Side-chain changes in an antibody Fv against UPF0102 protein E5333_01665

The target is UPF0102 protein E5333_01665 from Muribaculaceae: MARHNTLGKIGEDAACSYLAAKGYAIMERNARVGHLEIDIVAMVGPRLVCAEVKTRTAGAGFSGIEGITKAKIKSLVRAADAYVKSRNLPFEVQFDILLVSANDDGDIIEIEHIPDAFYPPF

The starting Fv, numbered sequentially along each chain, is: VH: QVHLEESGGGLVKPGGSLRLSCVASGFTFKTSYMSWIRQAPGKGLEWLSYINPLSDTISNADSMKGRFTISRDNARSSLYLQVHSLRVEDTAVYYCARGDLEGSNIVFQFEHWGQGTLVTVSS VL: QSALTQPPSASGTPGQRVTISCSGSSSDIGFLGVHWYQQLPGTAPKLLIYSDSNRPSGVPDRFSGSRSGTSASLAISGLRSEDEADYYCAAVVGRDIQLVFGTGTKVTVL

Structure prediction before any mutation:
């Protein structure tokens, strides 16, 4: 019945499976705090991980982390802050980026995982 | 078709030990969180422990007091609970459960449970 | 460790709506939401609701969940005789990443 999946959904599912295989505990997906959204909220050791997933068709190209704009980073940092405060969580936050490449059929070709990809400016 | 089969329960005297086993099939065991939960006769559910796929993150309920040790063997798709220094209050049905949701990988949701194995601690 | 408190029993007649509460402190509820399990007599528990209000595949929509602050609720609409069971809430304690089950509620269909 639900056979139609967007490229973004396929990439996000693959990213979650990848992180789970690396021992990340997936706590929430597509978490919303007001109008803000976090693609994946996870735990690894003592840290809360807020991860952004970028999915591209192979050959369409994106320049690794350069495909993540400063605006997106700022938005993710704000989302994580709101998430932690609204739930009164004691964890330090880690920001990860997952870059997912798929072929035209939606098959996953590559996942590049950039753990601890940036720090918030505060 | 997910299936979880516990074994290793039985009658044991106070101070004794048991090793509970759970054999899993129908899902990718090596990437899943696994958990033990127990239920004393006529009582509620009590979460005991969970273990991540790599066995490098283990969480235990405070009530375990170090007497229970969770472990897993991914090659055999098996989960274990070693139970030491058994007390009468440890009498319960012990359940093996898959600790993540099929399809989403979100943890701490026990979607699939075994039938349980009864441990009776009595003189 | 703090327990999640549920009423020990609830009852209704066929077709009625039955609501079960689950209460804890702010440190005991709210990190990952509240989950609900049904346990029919002599069987293993079954996941009914996860993360406050989501139903796993195969759970009828007459089961619904909600949460406000440190209080969560499971509602059973259109009560049926097969709903006679024990119901448990569960939550992850935010500071310690430990799971706690509620005290349990026996639902009786009159």
């Amino acid at each position: 019945m639900a056979r139609h999946n967007t490229l973004g959904k396929i990439g996000e599912d693959a990213a979650c499976s990848y992180l789970a295989a690396k021992g990340y505990a997936i706590m929430e997906r597509n978490a919303r705090v007001g109008h803000l959204e976090i693609d994946i909220v996870a735990m690894v050791g003592p840290r809360l991980v807020c991860a952004e997933v970028k999915t591209r068709t192979a050959g369409a190209g994106f320049s690794g982390i350069e495909g993540i704009t400063k605006a997106k980073i700022k938005s993710l940092v704000r989302a994580a802050d709101a998430y932690v405060k609204s739930r009164n969580l004691p964890f330090e936050v880690q920001f990860d980026i997952l870059l997912v490449s798929a072929n035209d059929d939606g098959d996953i070709i590559e996942i590049e995982h950039i753990p601890d990809a940036f720090y918030p400016p505060f | 078709q997910v299936h979880l089969e516990e074994s290793g329960g039985g009658l044991v005297k106070p101070g004794g030990s048991l090793r509970l086993s759970c054999v899993a099939s129908g899902f990718t065991f090596k990437t899943s969180y696994m958990s033990w939960i127990r239920q004393a006769p006529g009582k509620g559910l009590e979460w005991l422990s969970y273990i991540n796929p790599l066995s490098d993150t283990i969480s235990n309920a405070d009530s375990m007091k170090g007497r229970f040790t969770i472990s897993r063997d991914n090659a055999r798709s098996s989960l274990y609970l070693q139970v030491h220094s058994l007390r009468v209050e440890d009498t319960a049905v012990y359940y093996c459960a898959r600790g993540d949701l099929e399809g989403s990988n979100i943890v701490f949701q026990f979607e699939h449970w075994g039938q349980g194995t009864l441990v009776t601690v009595s003189s | 460790q703090s327990a999640l408190t549920q009423p020990p029993s609830a009852s209704g007649t066929p077709g009625q709506r039955v609501t079960i509460s689950c209460s804890g402190s702010s440190s005991d509820i709210g990190f990952l939401g509240v989950h609900w399990y049904q346990q029919l007599p002599g069987t293993a528990p079954k996941l009914l609701i996860y993360s406050d209000s989501n139903r796993p595949s195969g759970v009828p929509d007459r089961f619904s969940g909600s949460r406000s602050g440190t209080s969560a609720s499971l509602a059973i609409s259109g009560l049926r005789s097969e709903d006679e069971a024990d119901y448990y809430c569960a939550a992850v304690v935010g500071r310690d990443i430990q799971l706690v089950f509620g005290t349990g509620t026996k639902v009786t269909v009159l």

Every structure and every effect on binding described here comes from computation, and none has been measured.

The first variant combines heavy-chain Asn52Leu with light-chain Phe31Tyr. In the starting design, which serves as the reference, Asn52 grazes target Gly23 and Phe31 rests against target Met27, Leu48 and Leu89. The variant scores far below the reference and is dropped. It yields no reliable pose, so contacts cannot explain the result.

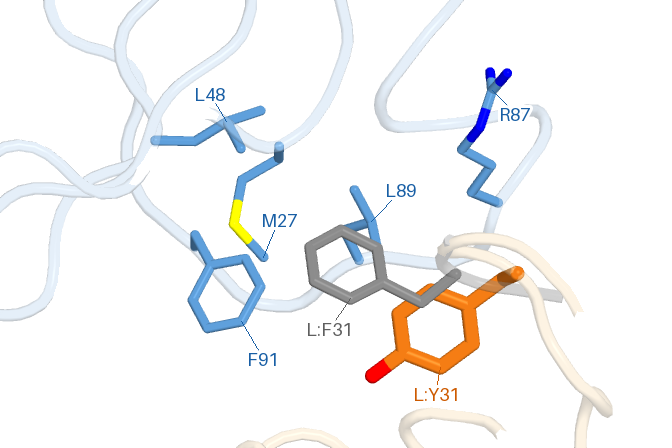
Light-chain Phe31Tyr is laid onto the reference pose near target Met27, Leu48 and Leu89, with the old side chain gray, the new one orange and target residues blue. These views use one predicted model apiece and draw its polar contacts as dashes; the text follows the consensus of the predictions, so the two can differ.

Heavy-chain Tyr33Lys and Asn52Arg replace a tyrosine that hydrogen-bonds to the backbone of target Gly23 and Ala25, and the asparagine beside Gly23. The pair is predicted to be very harmful. Again the pose is too uncertain to interpret, although two positive charges may be a poor match for this uncharged stretch of target.

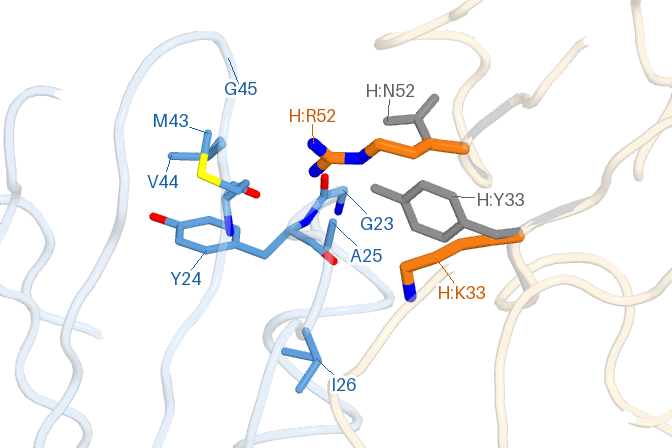
Heavy-chain Tyr33Lys and Asn52Arg are laid onto the reference pose beside target Gly23 to Ile26.

Heavy-chain Tyr33Phe and Asn52Gln alter the same two residues facing target Gly23 and Ala25, removing a hydroxyl and lengthening an amide. This variant scores far below the reference. The pose shifts, with Phe33 against target Ile26 and Gln52 bonded to the backbone of target Tyr24 and Ile26. The new bonds may not make up for those of the tyrosine hydroxyl.

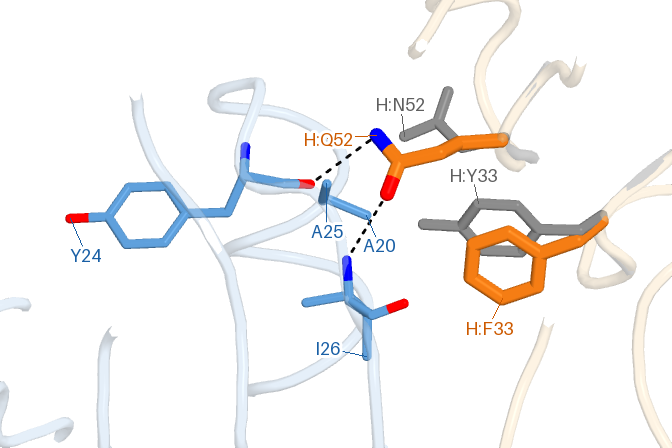
Heavy-chain Tyr33Phe and Asn52Gln appear near target Tyr24, Ala25 and Ile26, with the old binder laid onto the new pose.

Light-chain Phe31Tyr is next paired with light-chain Gly33Ser. Phe31 lies on target Met27, Leu48 and Leu89, while Gly33 has no stable contact. The variant scores above the reference and replaces it. Ser33 hydrogen-bonds to target Glu28, and Tyr31 only brushes target Arg87 and Leu89. The pose shifts, and heavy-chain Tyr33 and Asn52 gain bonds to the backbone of target Ile26 and Ala20, respectively. The added hydrogen bonds plausibly explain the gain, although neither change is tested alone.

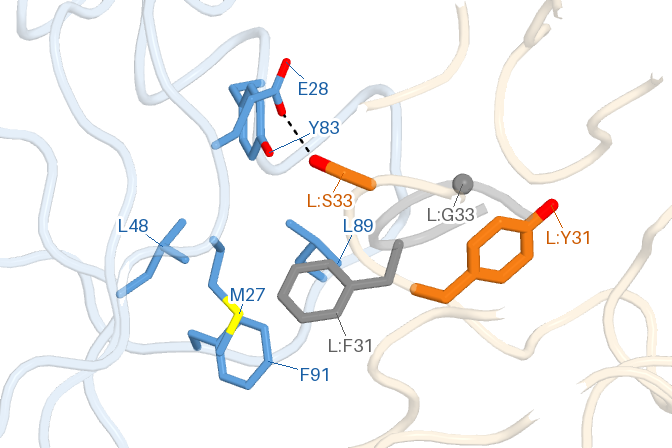
Light-chain Phe31Tyr and Gly33Ser are shown with target Met27, Glu28, Leu48 and Leu89.

In the new reference, light-chain Asp52 forms a salt bridge with target Arg87, and light-chain Gly94 just reaches target Pro90 and Phe91. Together, Asp52Ser and Gly94Ser are predicted to be harmless but bring no gain, so the reference stays. The salt bridge disappears while Ser94 settles against both target rings, and the two effects may cancel.

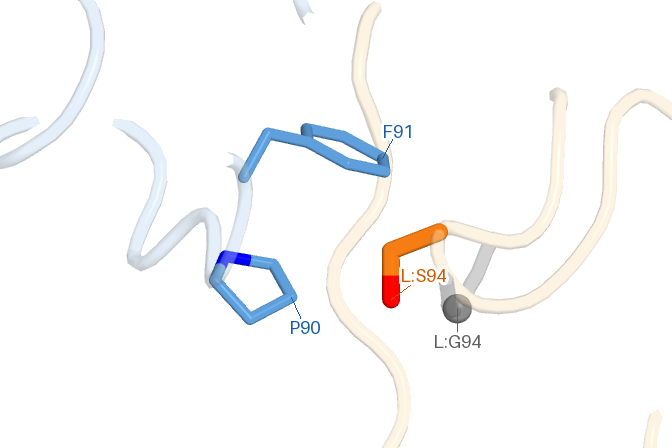
Light-chain Gly94Ser is shown beside target Pro90 and Phe91.

Heavy-chain Ile106Pro and light-chain Ser51Arg change an isoleucine spanning target Ile26 to Arg29 and a serine touching target Glu28. The result falls far below the reference. Pro106 keeps only the Ile26 contact, and heavy-chain Ser104 loses its backbone bond to Arg29, although Arg51 bonds to that residue's backbone. Proline may be too short and rigid to follow the target strand here.

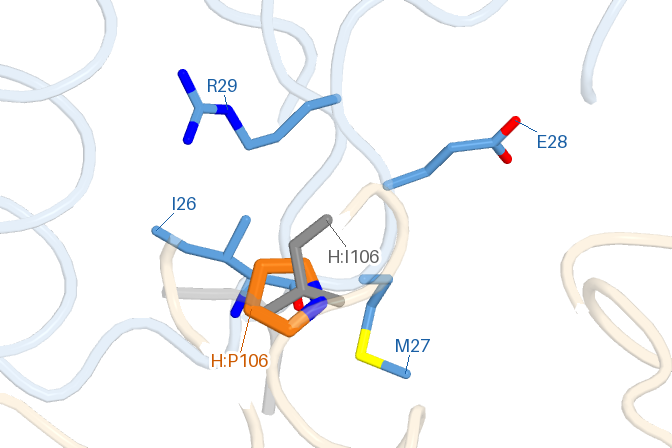
Heavy-chain Ile106Pro is shown along target Ile26 to Arg29.

Heavy-chain Ser104Pro comes with light-chain Gly30Ser. Ser104 bonds through its backbone to target Arg29, and Gly30 skims target Arg87 to Leu89. The variant scores about level with the reference and is not kept. Pro104 preserves the bond and meets target Asp13, while Ser30 remains peripheral. The serine side chain at heavy-chain 104 therefore seems dispensable.

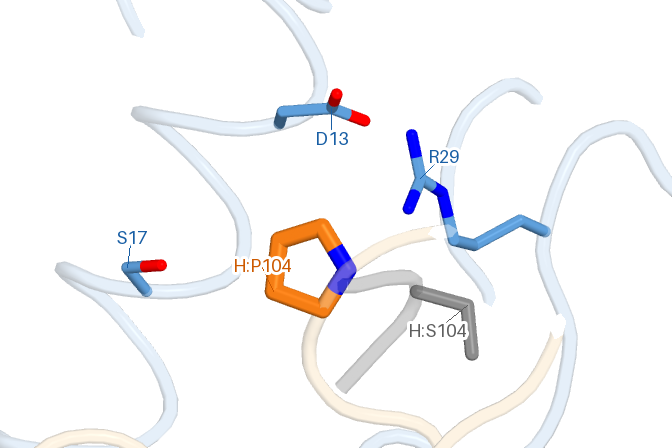
Heavy-chain Ser104Pro is shown with target Asp13, Ser17 and Arg29.

Heavy-chain Asn105Pro is combined with the light-chain reversion Tyr31Phe. Asn105 lies against Cys16 and Ala20 on a target helix, and Tyr31 lightly touches target Arg87 and Leu89. The pair is predicted to be helpful and becomes the reference. Both new residues keep those contacts, while heavy-chain Ser104 now bonds to target Arg29 through its side chain. Proline may steady the loop and suit this small nonpolar patch better than an amide, but its effect is not separated from the reversion.

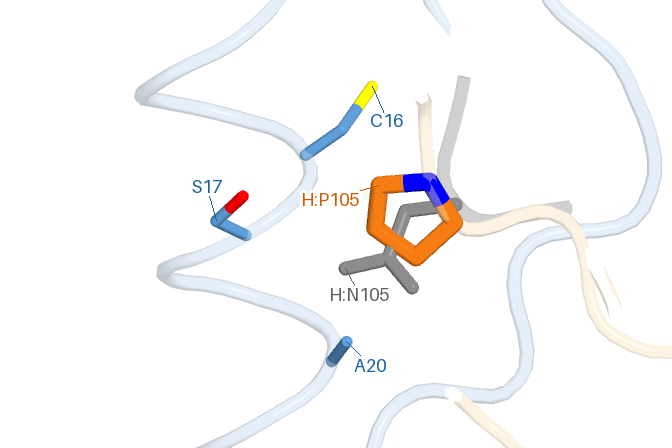
Heavy-chain Asn105Pro is shown with target Cys16, Ser17 and Ala20.

Heavy-chain Phe108His and light-chain Gly94Ala alter a ring resting on target Met27 and a glycine at the edge of target Phe91. They are predicted to be harmless, without benefit, and are left out. His108 still covers Met27, and Ala94 contacts target Pro90 and Phe91. Light-chain Arg95 loses its Pro90 contact, so packing seems mostly to be redistributed.

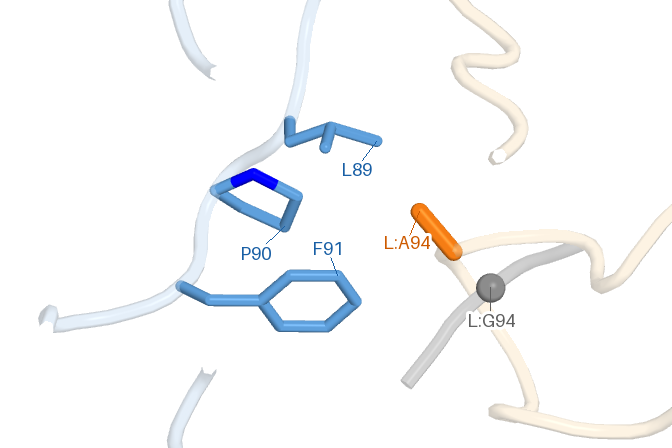
Light-chain Gly94Ala is shown with target Leu89, Pro90 and Phe91.

Heavy-chain Asp56Gln and Ile106Leu replace an aspartate grazing target Ala21 and Gly23 and an isoleucine lying on target Ile26, Met27 and Arg29. The variant scores about the same as the reference, which is retained. Gln56 reaches target Lys22, and Leu106 contacts target Ile26 and Glu28. A similarly sized aliphatic side chain apparently serves along this strand.

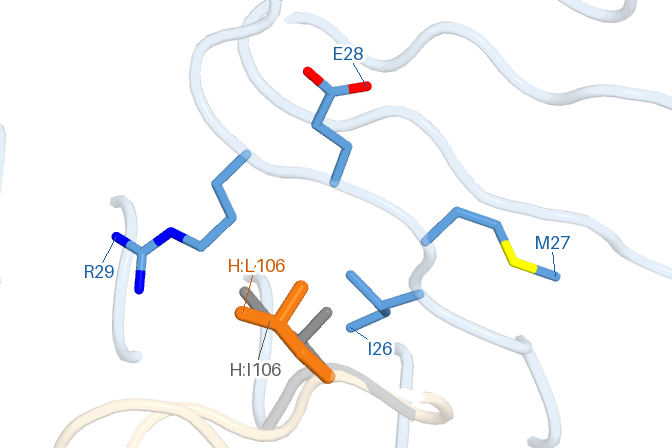
Heavy-chain Ile106Leu is shown along target Ile26 to Arg29.

Heavy-chain Ser104Gly and light-chain Arg95Gly remove one side chain bonded to target Arg29 and another resting on target Pro90. Their removal is predicted to be harmless, and the reference stands. Gly104 keeps only faint contact with Arg29, as does Gly95 with target Met43 and Phe91, which suggests that neither original side chain contributes much.

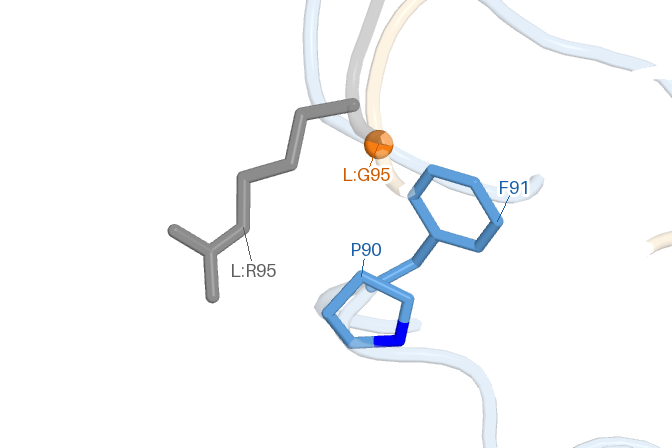
Light-chain Arg95Gly is shown beside target Pro90 and Phe91.

Heavy-chain Tyr33Met is paired with light-chain Ser33His. The tyrosine now lies on target Ala20 and Ala25 and bonds to the backbone of target Tyr24 and Ile26, while the serine bonds to target Glu28. The variant scores far below the reference. His33 retains a bond to Glu28, but Met33 scarcely reaches Ala20. Loss of the tyrosine's ring and hydroxyl is the likelier cause, though the bulkier histidine may contribute.

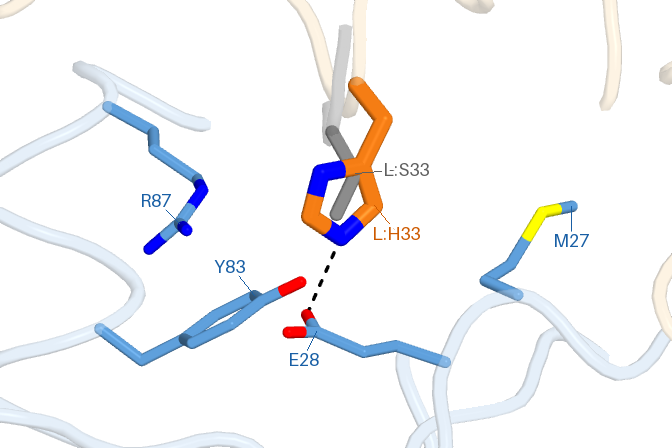
Light-chain Ser33His is shown with target Met27, Glu28, Tyr83 and Arg87.

Heavy-chain Glu111Ala and light-chain Leu32Phe change a glutamate without lasting target contact and a leucine set among target Met27, Met43, Leu89 and Phe91. The predicted effect is neutral, and neither is adopted. Ala111 makes no steady contact. Phe32 trades Leu89 for target Leu48 and Tyr83 and bonds through its backbone to target Arg87. Losses elsewhere, including the backbone bond between light-chain Gly30 and target Asn88, may offset these gains.

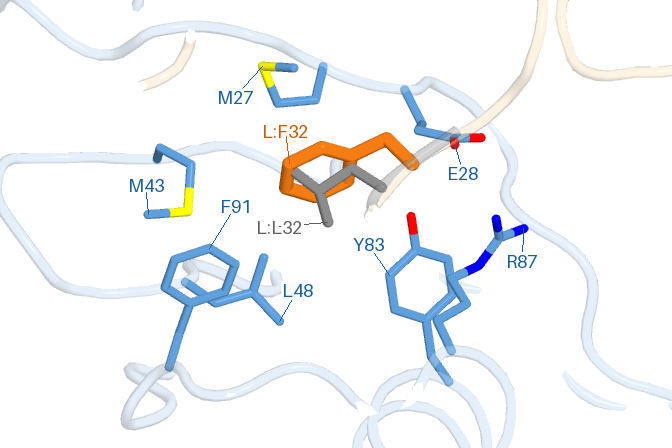
Light-chain Leu32Phe is shown among target Met27, Met43, Leu48, Tyr83 and Phe91.

Light-chain Leu32Phe, in that same hydrophobic patch, is then combined with light-chain Asp52Tyr, which replaces the salt-bridge partner of target Arg87. This variant also scores level with the reference and is set aside. Phe32 repeats its contacts, and Tyr52 finds no stable partner. The salt bridge again appears nonessential.

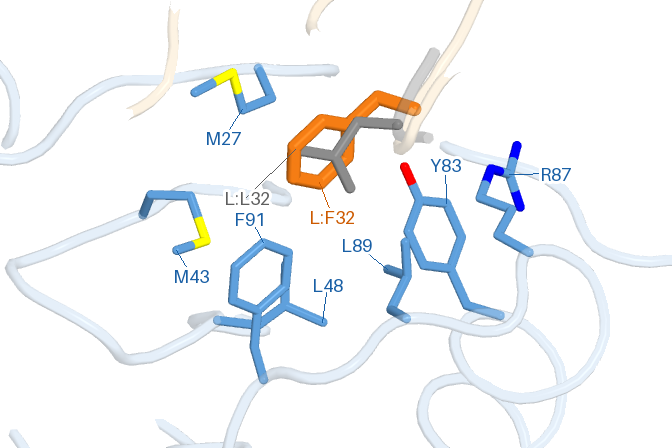
Light-chain Leu32Phe is shown with target Met27, Met43, Tyr83, Arg87 and Leu89.

Heavy-chain Pro53Thr and Val107Pro affect a proline on target Ala20 and Ala21, and a valine that contacts target Ala25 and Met27 and pairs backbone to backbone with target Ile26. The combination is predicted to be harmful. Thr53 sits only loosely on the helix, and Pro107 touches Ala25 and Ile26 without the backbone bond. Heavy-chain Tyr33 and Asn52 each lose a bond too. Proline's lack of an amide hydrogen could explain the broken pairing, although either change may carry the cost.

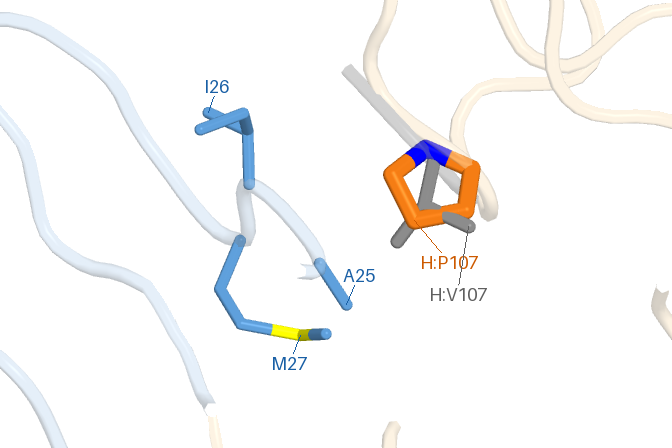
Heavy-chain Val107Pro is shown with target Ala25, Ile26 and Met27.

Heavy-chain Tyr50Arg and Ser104Asp put charges in place of a tyrosine brushing target Ala25 and the serine bonded to target Arg29. The variant scores below the reference. Neither new residue holds a target contact, and heavy-chain Tyr33 loses both bonds to the target backbone. Since glycine and proline are tolerated at 104, disruption by one or both charges is more likely than a need for serine.

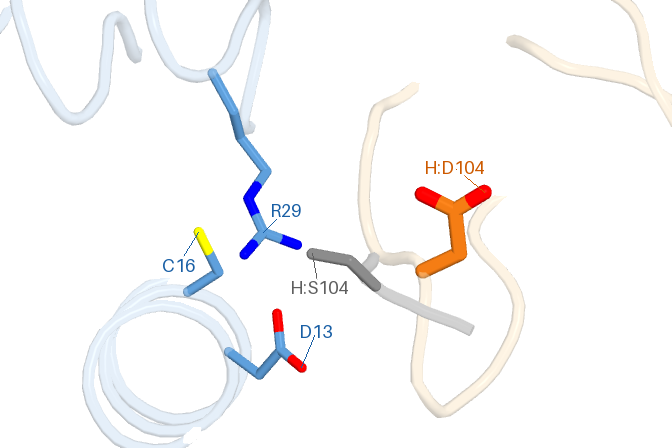
Heavy-chain Ser104Asp is shown with target Asp13, Cys16 and Arg29.

Heavy-chain Tyr33Arg and light-chain Asp52Ser replace the tyrosine bonded to target Tyr24 and Ile26 and the aspartate paired with target Arg87. These changes are predicted to be harmful. Arg33 only grazes target Ala20, Ser52 has no steady contact, and heavy-chain Asn52 and Pro53 lose contacts with the target helix. Because other variants tolerate losing the salt bridge, the tyrosine replacement is the more probable cause.

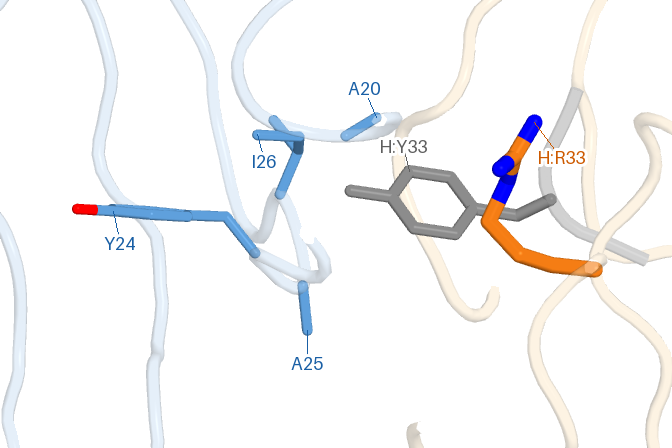
Heavy-chain Tyr33Arg is shown with target Ala20, Tyr24, Ala25 and Ile26.

The best design overall carries light-chain Gly33Ser and heavy-chain Asn105Pro, with light-chain Phe31 restored. It scores far above the starting design, and its interface is predicted with confidence.

Its sequence is: VH: QVHLEESGGGLVKPGGSLRLSCVASGFTFKTSYMSWIRQAPGKGLEWLSYINPLSDTISNADSMKGRFTISRDNARSSLYLQVHSLRVEDTAVYYCARGDLEGSPIVFQFEHWGQGTLVTVSS VL: QSALTQPPSASGTPGQRVTISCSGSSSDIGFLSVHWYQQLPGTAPKLLIYSDSNRPSGVPDRFSGSRSGTSASLAISGLRSEDEADYYCAAVVGRDIQLVFGTGTKVTVL

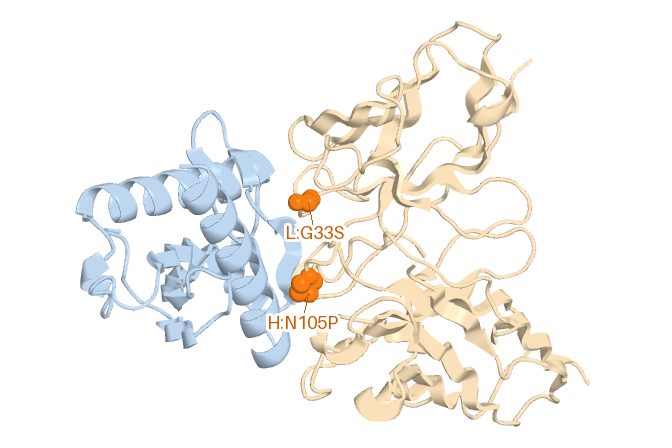
The final complex is shown with the target pale blue, the binder pale orange and the side chains that differ from the start as orange spheres.

The predictions favor a binder that hydrogen-bonds to the target backbone from Tyr24 to Met27 and covers the nonpolar surface around it. On the heavy chain, this means tyrosine at 33, offering both a ring and a hydroxyl, and a residue at 107, such as valine, that can pair its backbone with target Ile26. Heavy-chain Gln109 adds a bond to the backbone of target Met27, with isoleucine or leucine at 106 and a ring at 108 lying along the strand. Heavy-chain Asn52, Pro53 and Pro105 hold the adjacent helix around target Ala20. On the light chain, the favored arrangement has leucine or phenylalanine at 32 against target Met27, Met43 and Phe91, and a small hydrogen-bond donor, serine, at 33 facing target Glu28.

The predictions disfavor every variant that replaces heavy-chain Tyr33 or Asn52, places proline at heavy-chain 106 or 107, or charges heavy-chain 50 and 104 together, although all of this evidence comes from paired changes. They show little preference for the salt bridge to target Arg87 or for extra packing around target Pro90.